# A nanobody interface on a Cuscuta HMA domain

The site on this HMA domain-containing protein from Cuscuta sect. Cleistogrammica posed a mixed chemical problem. Its strands presented small hydrophobic patches among charged side chains, while the neighboring C-terminal stretch exposed backbone groups available for hydrogen bonding. A binder had to cover the former without leaving the polar groups buried and unpaired. Every structure and binding effect described here was computed, not measured.

Target sequence: MSNHEVCGMEMRINLDCPACCKKMDRILLRMKEIEKRKIDGKNNMVVVCGRFDYAEVAIKIRKKMRRRVEILDVQMFTAQPE

Starting nanobody, numbered sequentially rather than by an antibody scheme: EVQLVESGGGLVQPGGSLRLSCTTSTSINSIFSMGWYRQAPGKQRELVASILARTRINYADSMKGRFTISRDNARNTVFLEMNNLTTEDTAVYYCNAEVFRGGGGTQDYWGQGTQVTVSS

In the starting model, CDR1 met target T78 and Q80, CDR2 lay against K38, D40 and Q75, and CDR3 reached from E35 and K36 across C49 and R51 to the tail. Each trial mutated the parent sequence, meaning the best design up to that point.

## The lysine patch and the CDR1 edge

Trial 1 combined N58->Y in CDR2 with E98->Y in CDR3, and predicted binding was much weaker. Binder N58 had no steady partner, whereas Y58 rested against target K38 and D40. Y98 still touched target K36 but could not replace the glutamate's salt bridge. Losing that charge pair was a plausible cause, although this trial alone could not separate the mutations.

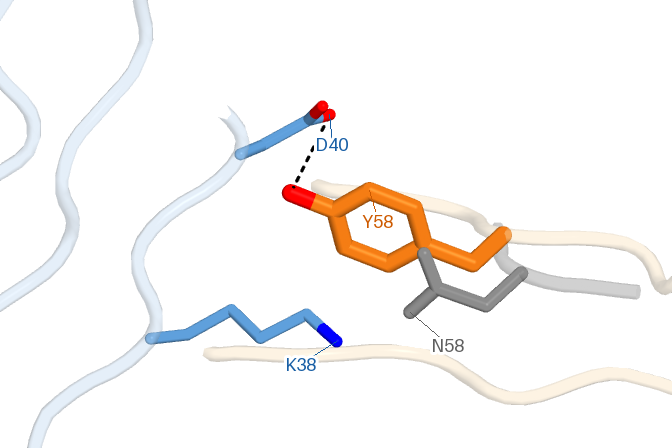
N58->Y beside target K38 and D40, with the old side chain gray, the new one orange and target residues blue. Only one of the repeated predictions is pictured each time, with dashes for its possible hydrogen bonds; the discussion ignores those that don't recur across predictions.

In trial 2, I31->F in CDR1 was predicted to weaken binding. Both residues only grazed target F77, but nearby hydrogen bonds disappeared: binder T26 to target Q80, and binder N29 and S30 to the target's T78 backbone. The larger ring probably displaced the loop without finding useful packing of its own.

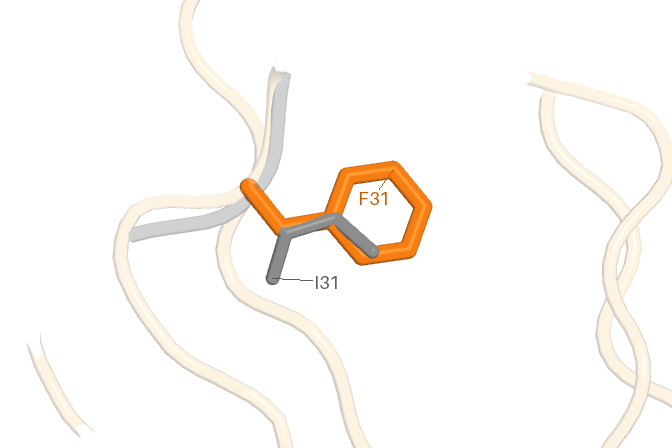
I31->F, with no target residue near enough to be drawn.

## The CDR3 turn beside target E35

Trial 3 paired S30->N in CDR1 with G105->Y in CDR3 and was disfavored by the calculation. N30 stayed against target Q80 but lacked the serine's hydrogen bonds to Q80 and T78. Y105 traded a backbone hydrogen bond to target E35 for side-chain packing. Binder G104 and T106 gained bonds to target E35 and K36, while binder residues 101–103 lost theirs to R51 and E82, so either loop could have been responsible.

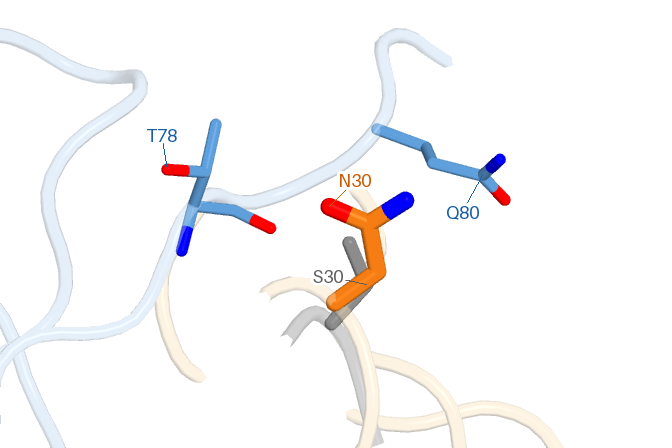
S30->N with target T78 and Q80.

Trial 4 made G105->L alone, giving what was expected to be a much weaker binder. Leucine hardly reached target E35, and the glycine's backbone bond to it was gone. Binder T106 gained a hydrogen bond to target K36, while binder G102 lost one to R51. Glycine may permit a turn that other residues distort, though size alone could not explain why the tyrosine-containing pair fared less badly.

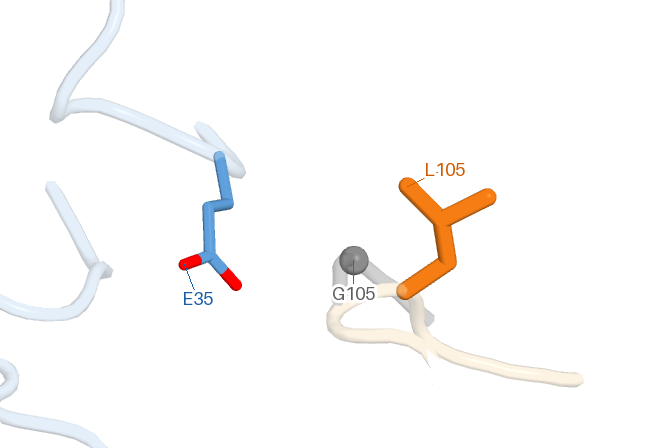
G105->L next to target E35.

## The strand face around target K36 and C49

Trial 5, F32->W in CDR1, was predicted to be tolerated, with essentially no change. Phenylalanine lay on target K36 and C49, and tryptophan kept those contacts while extending to V47 and V48. The surface apparently had room for a larger aromatic ring without rewarding it, and the parent sequence kept F32.

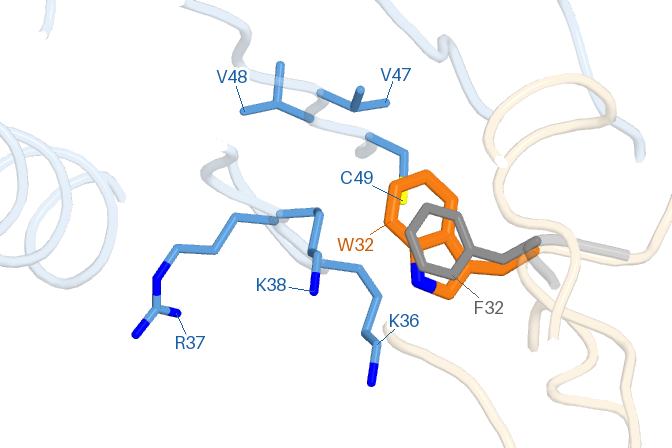
F32->W among target K36, R37, K38, V47, V48 and C49.

In trial 6, F32->M with E98->D was predicted to be severely damaging. Methionine retained contact with target K36 but lost C49. Aspartate preserved the K36 salt bridge, and binder G105 gained a backbone bond to target R51. The missing ring, the shorter acid or both could have mattered; keeping the charge pair was not enough.

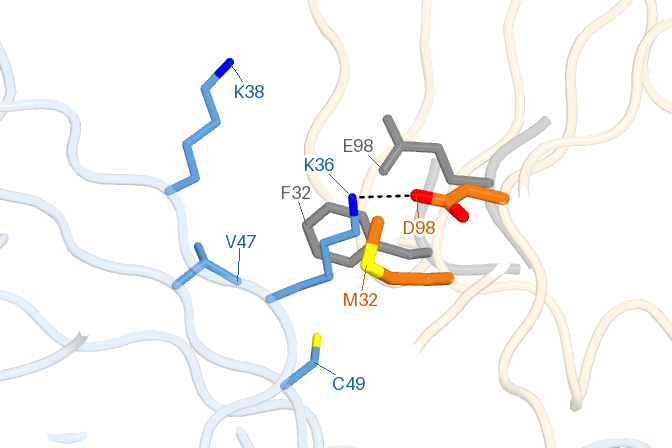
F32->M and E98->D with target K36, K38, V47 and C49.

Trial 7 introduced T106->I in CDR3, and predicted binding was weaker. Either side chain sat against target K36. Binder F32 gained contact with target K38, while binder G102 lost its backbone bond to R51. A hydroxyl may suit the lysine's surroundings better than a purely hydrocarbon group, but the contacts gave no clear explanation.

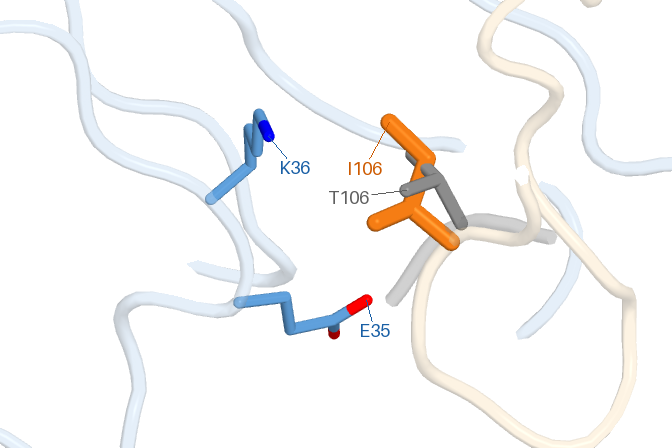
T106->I beside target E35 and K36.

F32->Q, in trial 8, was disfavored by the calculation. Glutamine still reached target K36 and C49, and binder L52 added packing against K36, R37 and V47, but binder S30 lost its hold on target T78 and Q80. Together with the other substitutions here, this suggested that an aromatic ring helped seat CDR1.

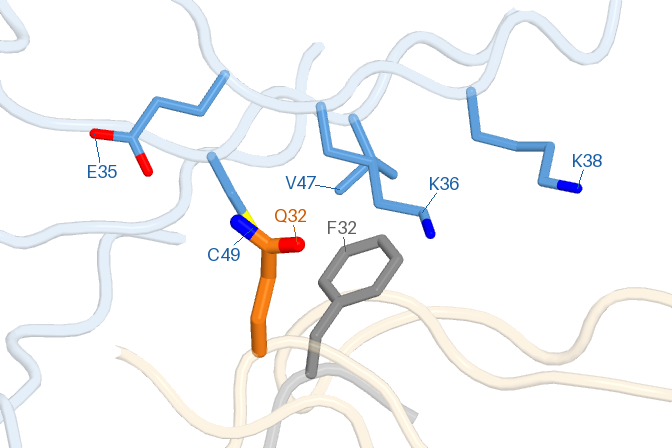
F32->Q amid target E35, K36, K38, V47 and C49.

## The CDR2 flank and the target's tail

Trial 9 tested N58->Y by itself, and predicted binding was about the same. Tyrosine again lay against target K38 and D40, where asparagine had made no lasting contact, and it was not carried forward. This result pointed to E98->Y as the likely source of the large loss in trial 1.

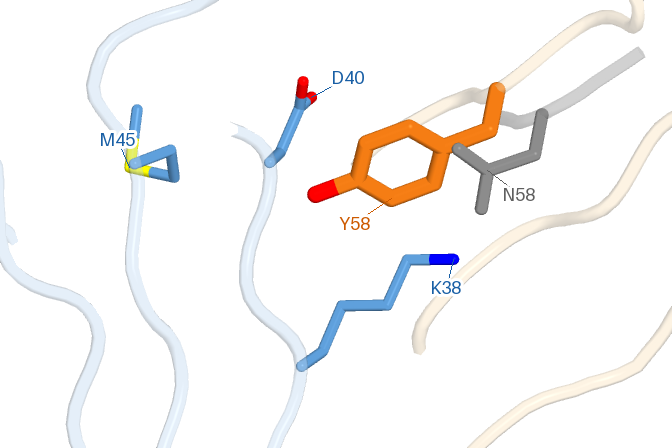
N58->Y near target K38, D40 and M45.

Trial 10 joined N58->V with G102->T in CDR3 and was predicted to be roughly neutral, leaving the parent sequence unchanged. V58, like asparagine, found no steady partner. T102 kept the backbone pairing with target Q80 and lost the bond to R51, but added packing against H4, A79 and P81. Position 102 could evidently accommodate a side chain, and losing the R51 bond was not always costly.

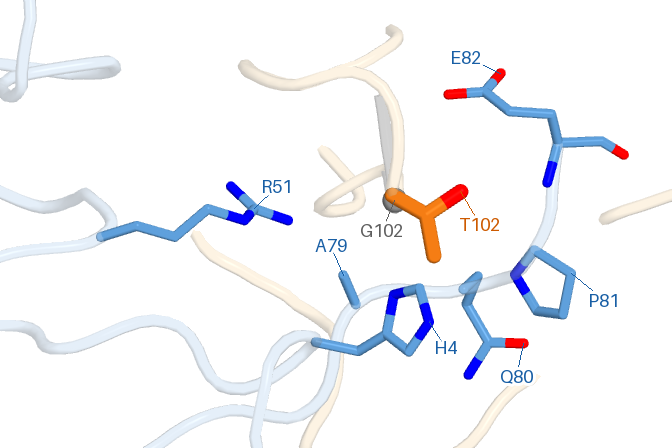
G102->T with target H4, R51 and A79 through E82.

In trial 11, S30->W with G105->V was strongly disfavored by the calculation. No reliable bound arrangement emerged, so the new contacts could not be assessed. In the parent sequence, S30 had hydrogen-bonded to target T78 and Q80, and G105 to E35. Added bulk at either small residue might have disrupted that fit.

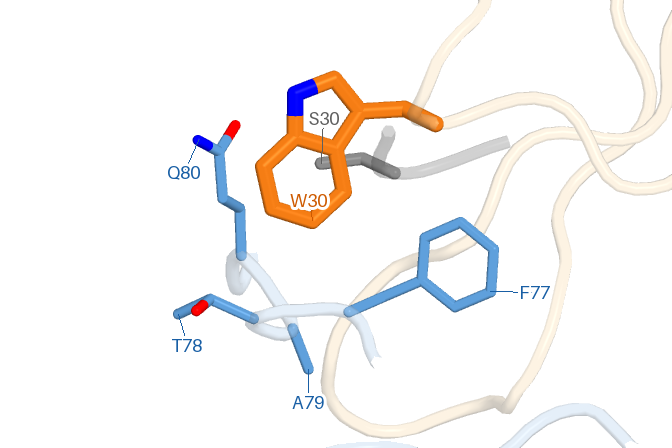
S30->W with target F77, T78, A79 and Q80.

Trial 12 placed N29->V in CDR1, and the result was expected to be a weaker binder. Valine preserved the backbone pairing with target T78. In CDR3, however, binder R101 lost its packing against target Q80 and its bond to the P81 backbone. The effect seemed indirect, by a route the contacts did not reveal.

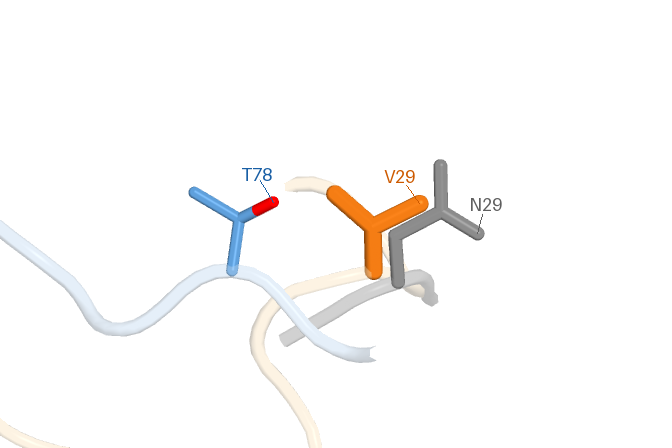
N29->V opposite target T78.

Trial 13, G102->R, was predicted to strengthen binding. Arginine kept the glycine's backbone bonds to target R51 and Q80, added hydrogen bonds to N3, H4 and the A79 backbone, and packed along N3, H4 and A79 through P81. Binder L52 and T55 also gained contact with target V47. The long polar side chain probably helped by bridging the target's two ends, as no salt bridge appeared. This design became the parent sequence.

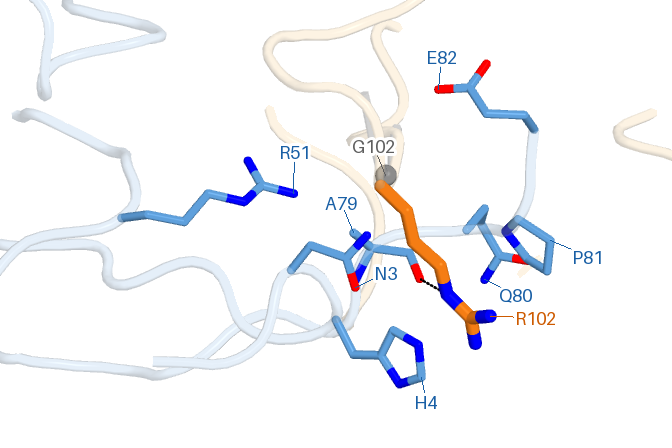
G102->R among target N3, H4, R51 and A79 through E82.

In trial 14, I28->V in CDR1 with G103->S in CDR3 was favored by the calculation. Position 28 only brushed target F77 before and after. Serine retained the backbone bond to target E82 and added one from its hydroxyl, a good partner for a carboxylate. CDR2 contacts also shifted: binder I57 bonded to target E10, and binder Y59 replaced T55 against V47. Neither mutation was isolated, and both joined R102 in the parent sequence.

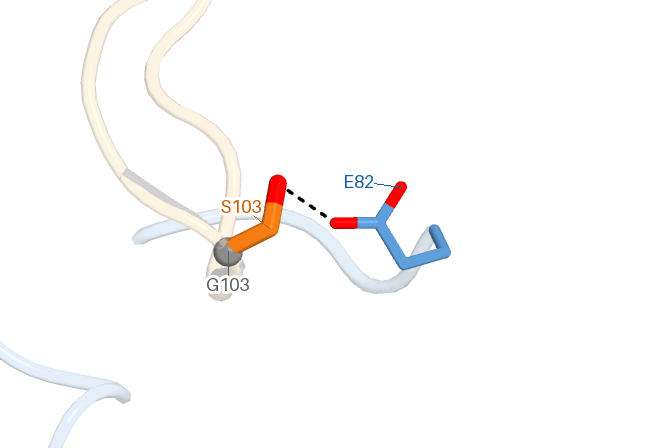
G103->S beside target E82.

## CDR2 along target E10

Trial 15 combined R56->W in CDR2 with E98->H and was predicted to weaken binding greatly. Binder R56, initially paired with target D40, by now touched D73 and bonded through its backbone to E10. Tryptophan instead lay across K38, I39, D40 and V47, hydrogen-bonding to D40. Binder R54 lost target M76 and F77, and binder I57 lost its E10 bond. H98 scarcely contacted target K36, so the rearranged CDR2 and the missing salt bridge were both plausible causes.

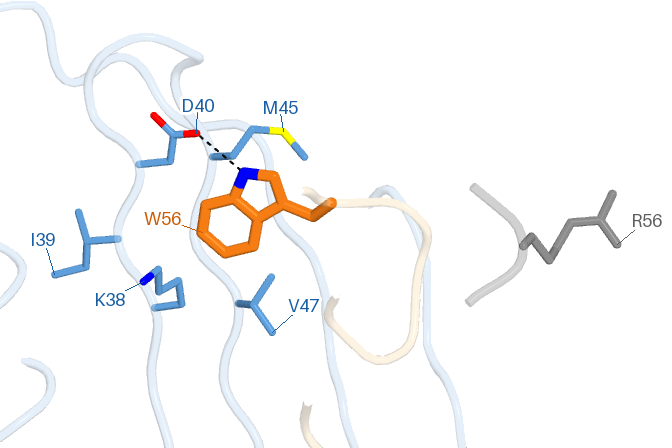
R56->W with target K38, I39, D40, M45 and V47, the old binder superimposed on the new pose.

With T55->K in CDR2 and R102->Q in trial 16, predicted binding was weaker. Lysine gave up the threonine's packing against target E10 and found no stable replacement. Glutamine reproduced most of the arginine's contacts, with a backbone bond to target E82 instead of R51. Binder L52, R54 and R56 lost contacts with target V47, M76 and E10, respectively. That pattern hinted at a disturbed CDR2 without clearing R102->Q.

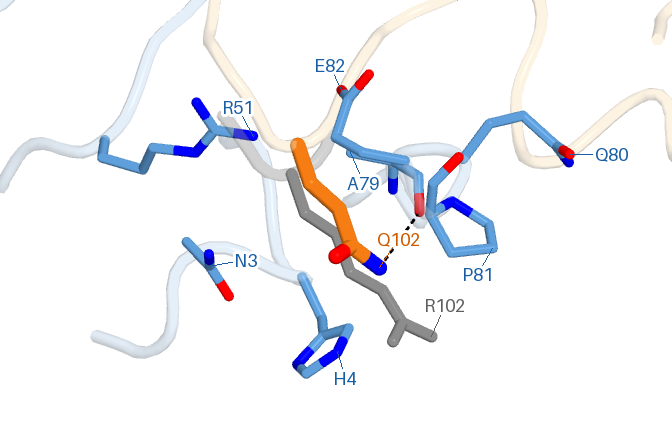
R102->Q among target N3, H4, R51 and A79 through E82.

## The whole interface

The best design came from trial 14 and carried I28->V, G102->R and G103->S. Its interface was confidently modelled, and its predicted binding was much stronger than that of the starting nanobody.

Final sequence: EVQLVESGGGLVQPGGSLRLSCTTSTSVNSIFSMGWYRQAPGKQRELVASILARTRINYADSMKGRFTISRDNARNTVFLEMNNLTTEDTAVYYCNAEVFRRSGGTQDYWGQGTQVTVSS

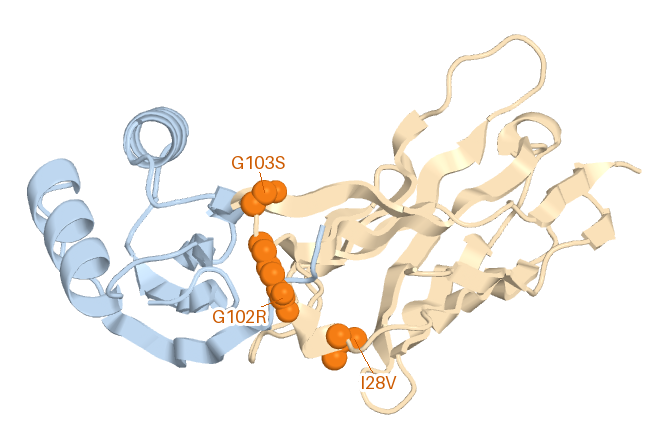
The final complex, with the target pale blue, the binder pale orange and side chains that differ from the start as orange spheres.

The predictions favored a binder that followed the target's tail, with N29, F100 and R102 pairing backbone to backbone with target T78 and Q80. F100, never varied, also covered target V6, C49, F77 and A79. The preferred side chains were a long hydrogen-bond donor at 102, an aromatic ring at 32 and probably glutamate at 98, opposite target K36. Small hydroxyl residues appeared to suit 30 and 103, though both were changed only in pairs.

The calculations also favored keeping G105, T106 and the CDR2 contacts along target E10. They argued against valine at 29 and extra bulk at 31, and gave no reward for added packing at 32 or 58. The mutations to avoid were chiefly those that disturbed the loops' existing hydrogen bonds or the K36 salt bridge, even when they brought new contacts.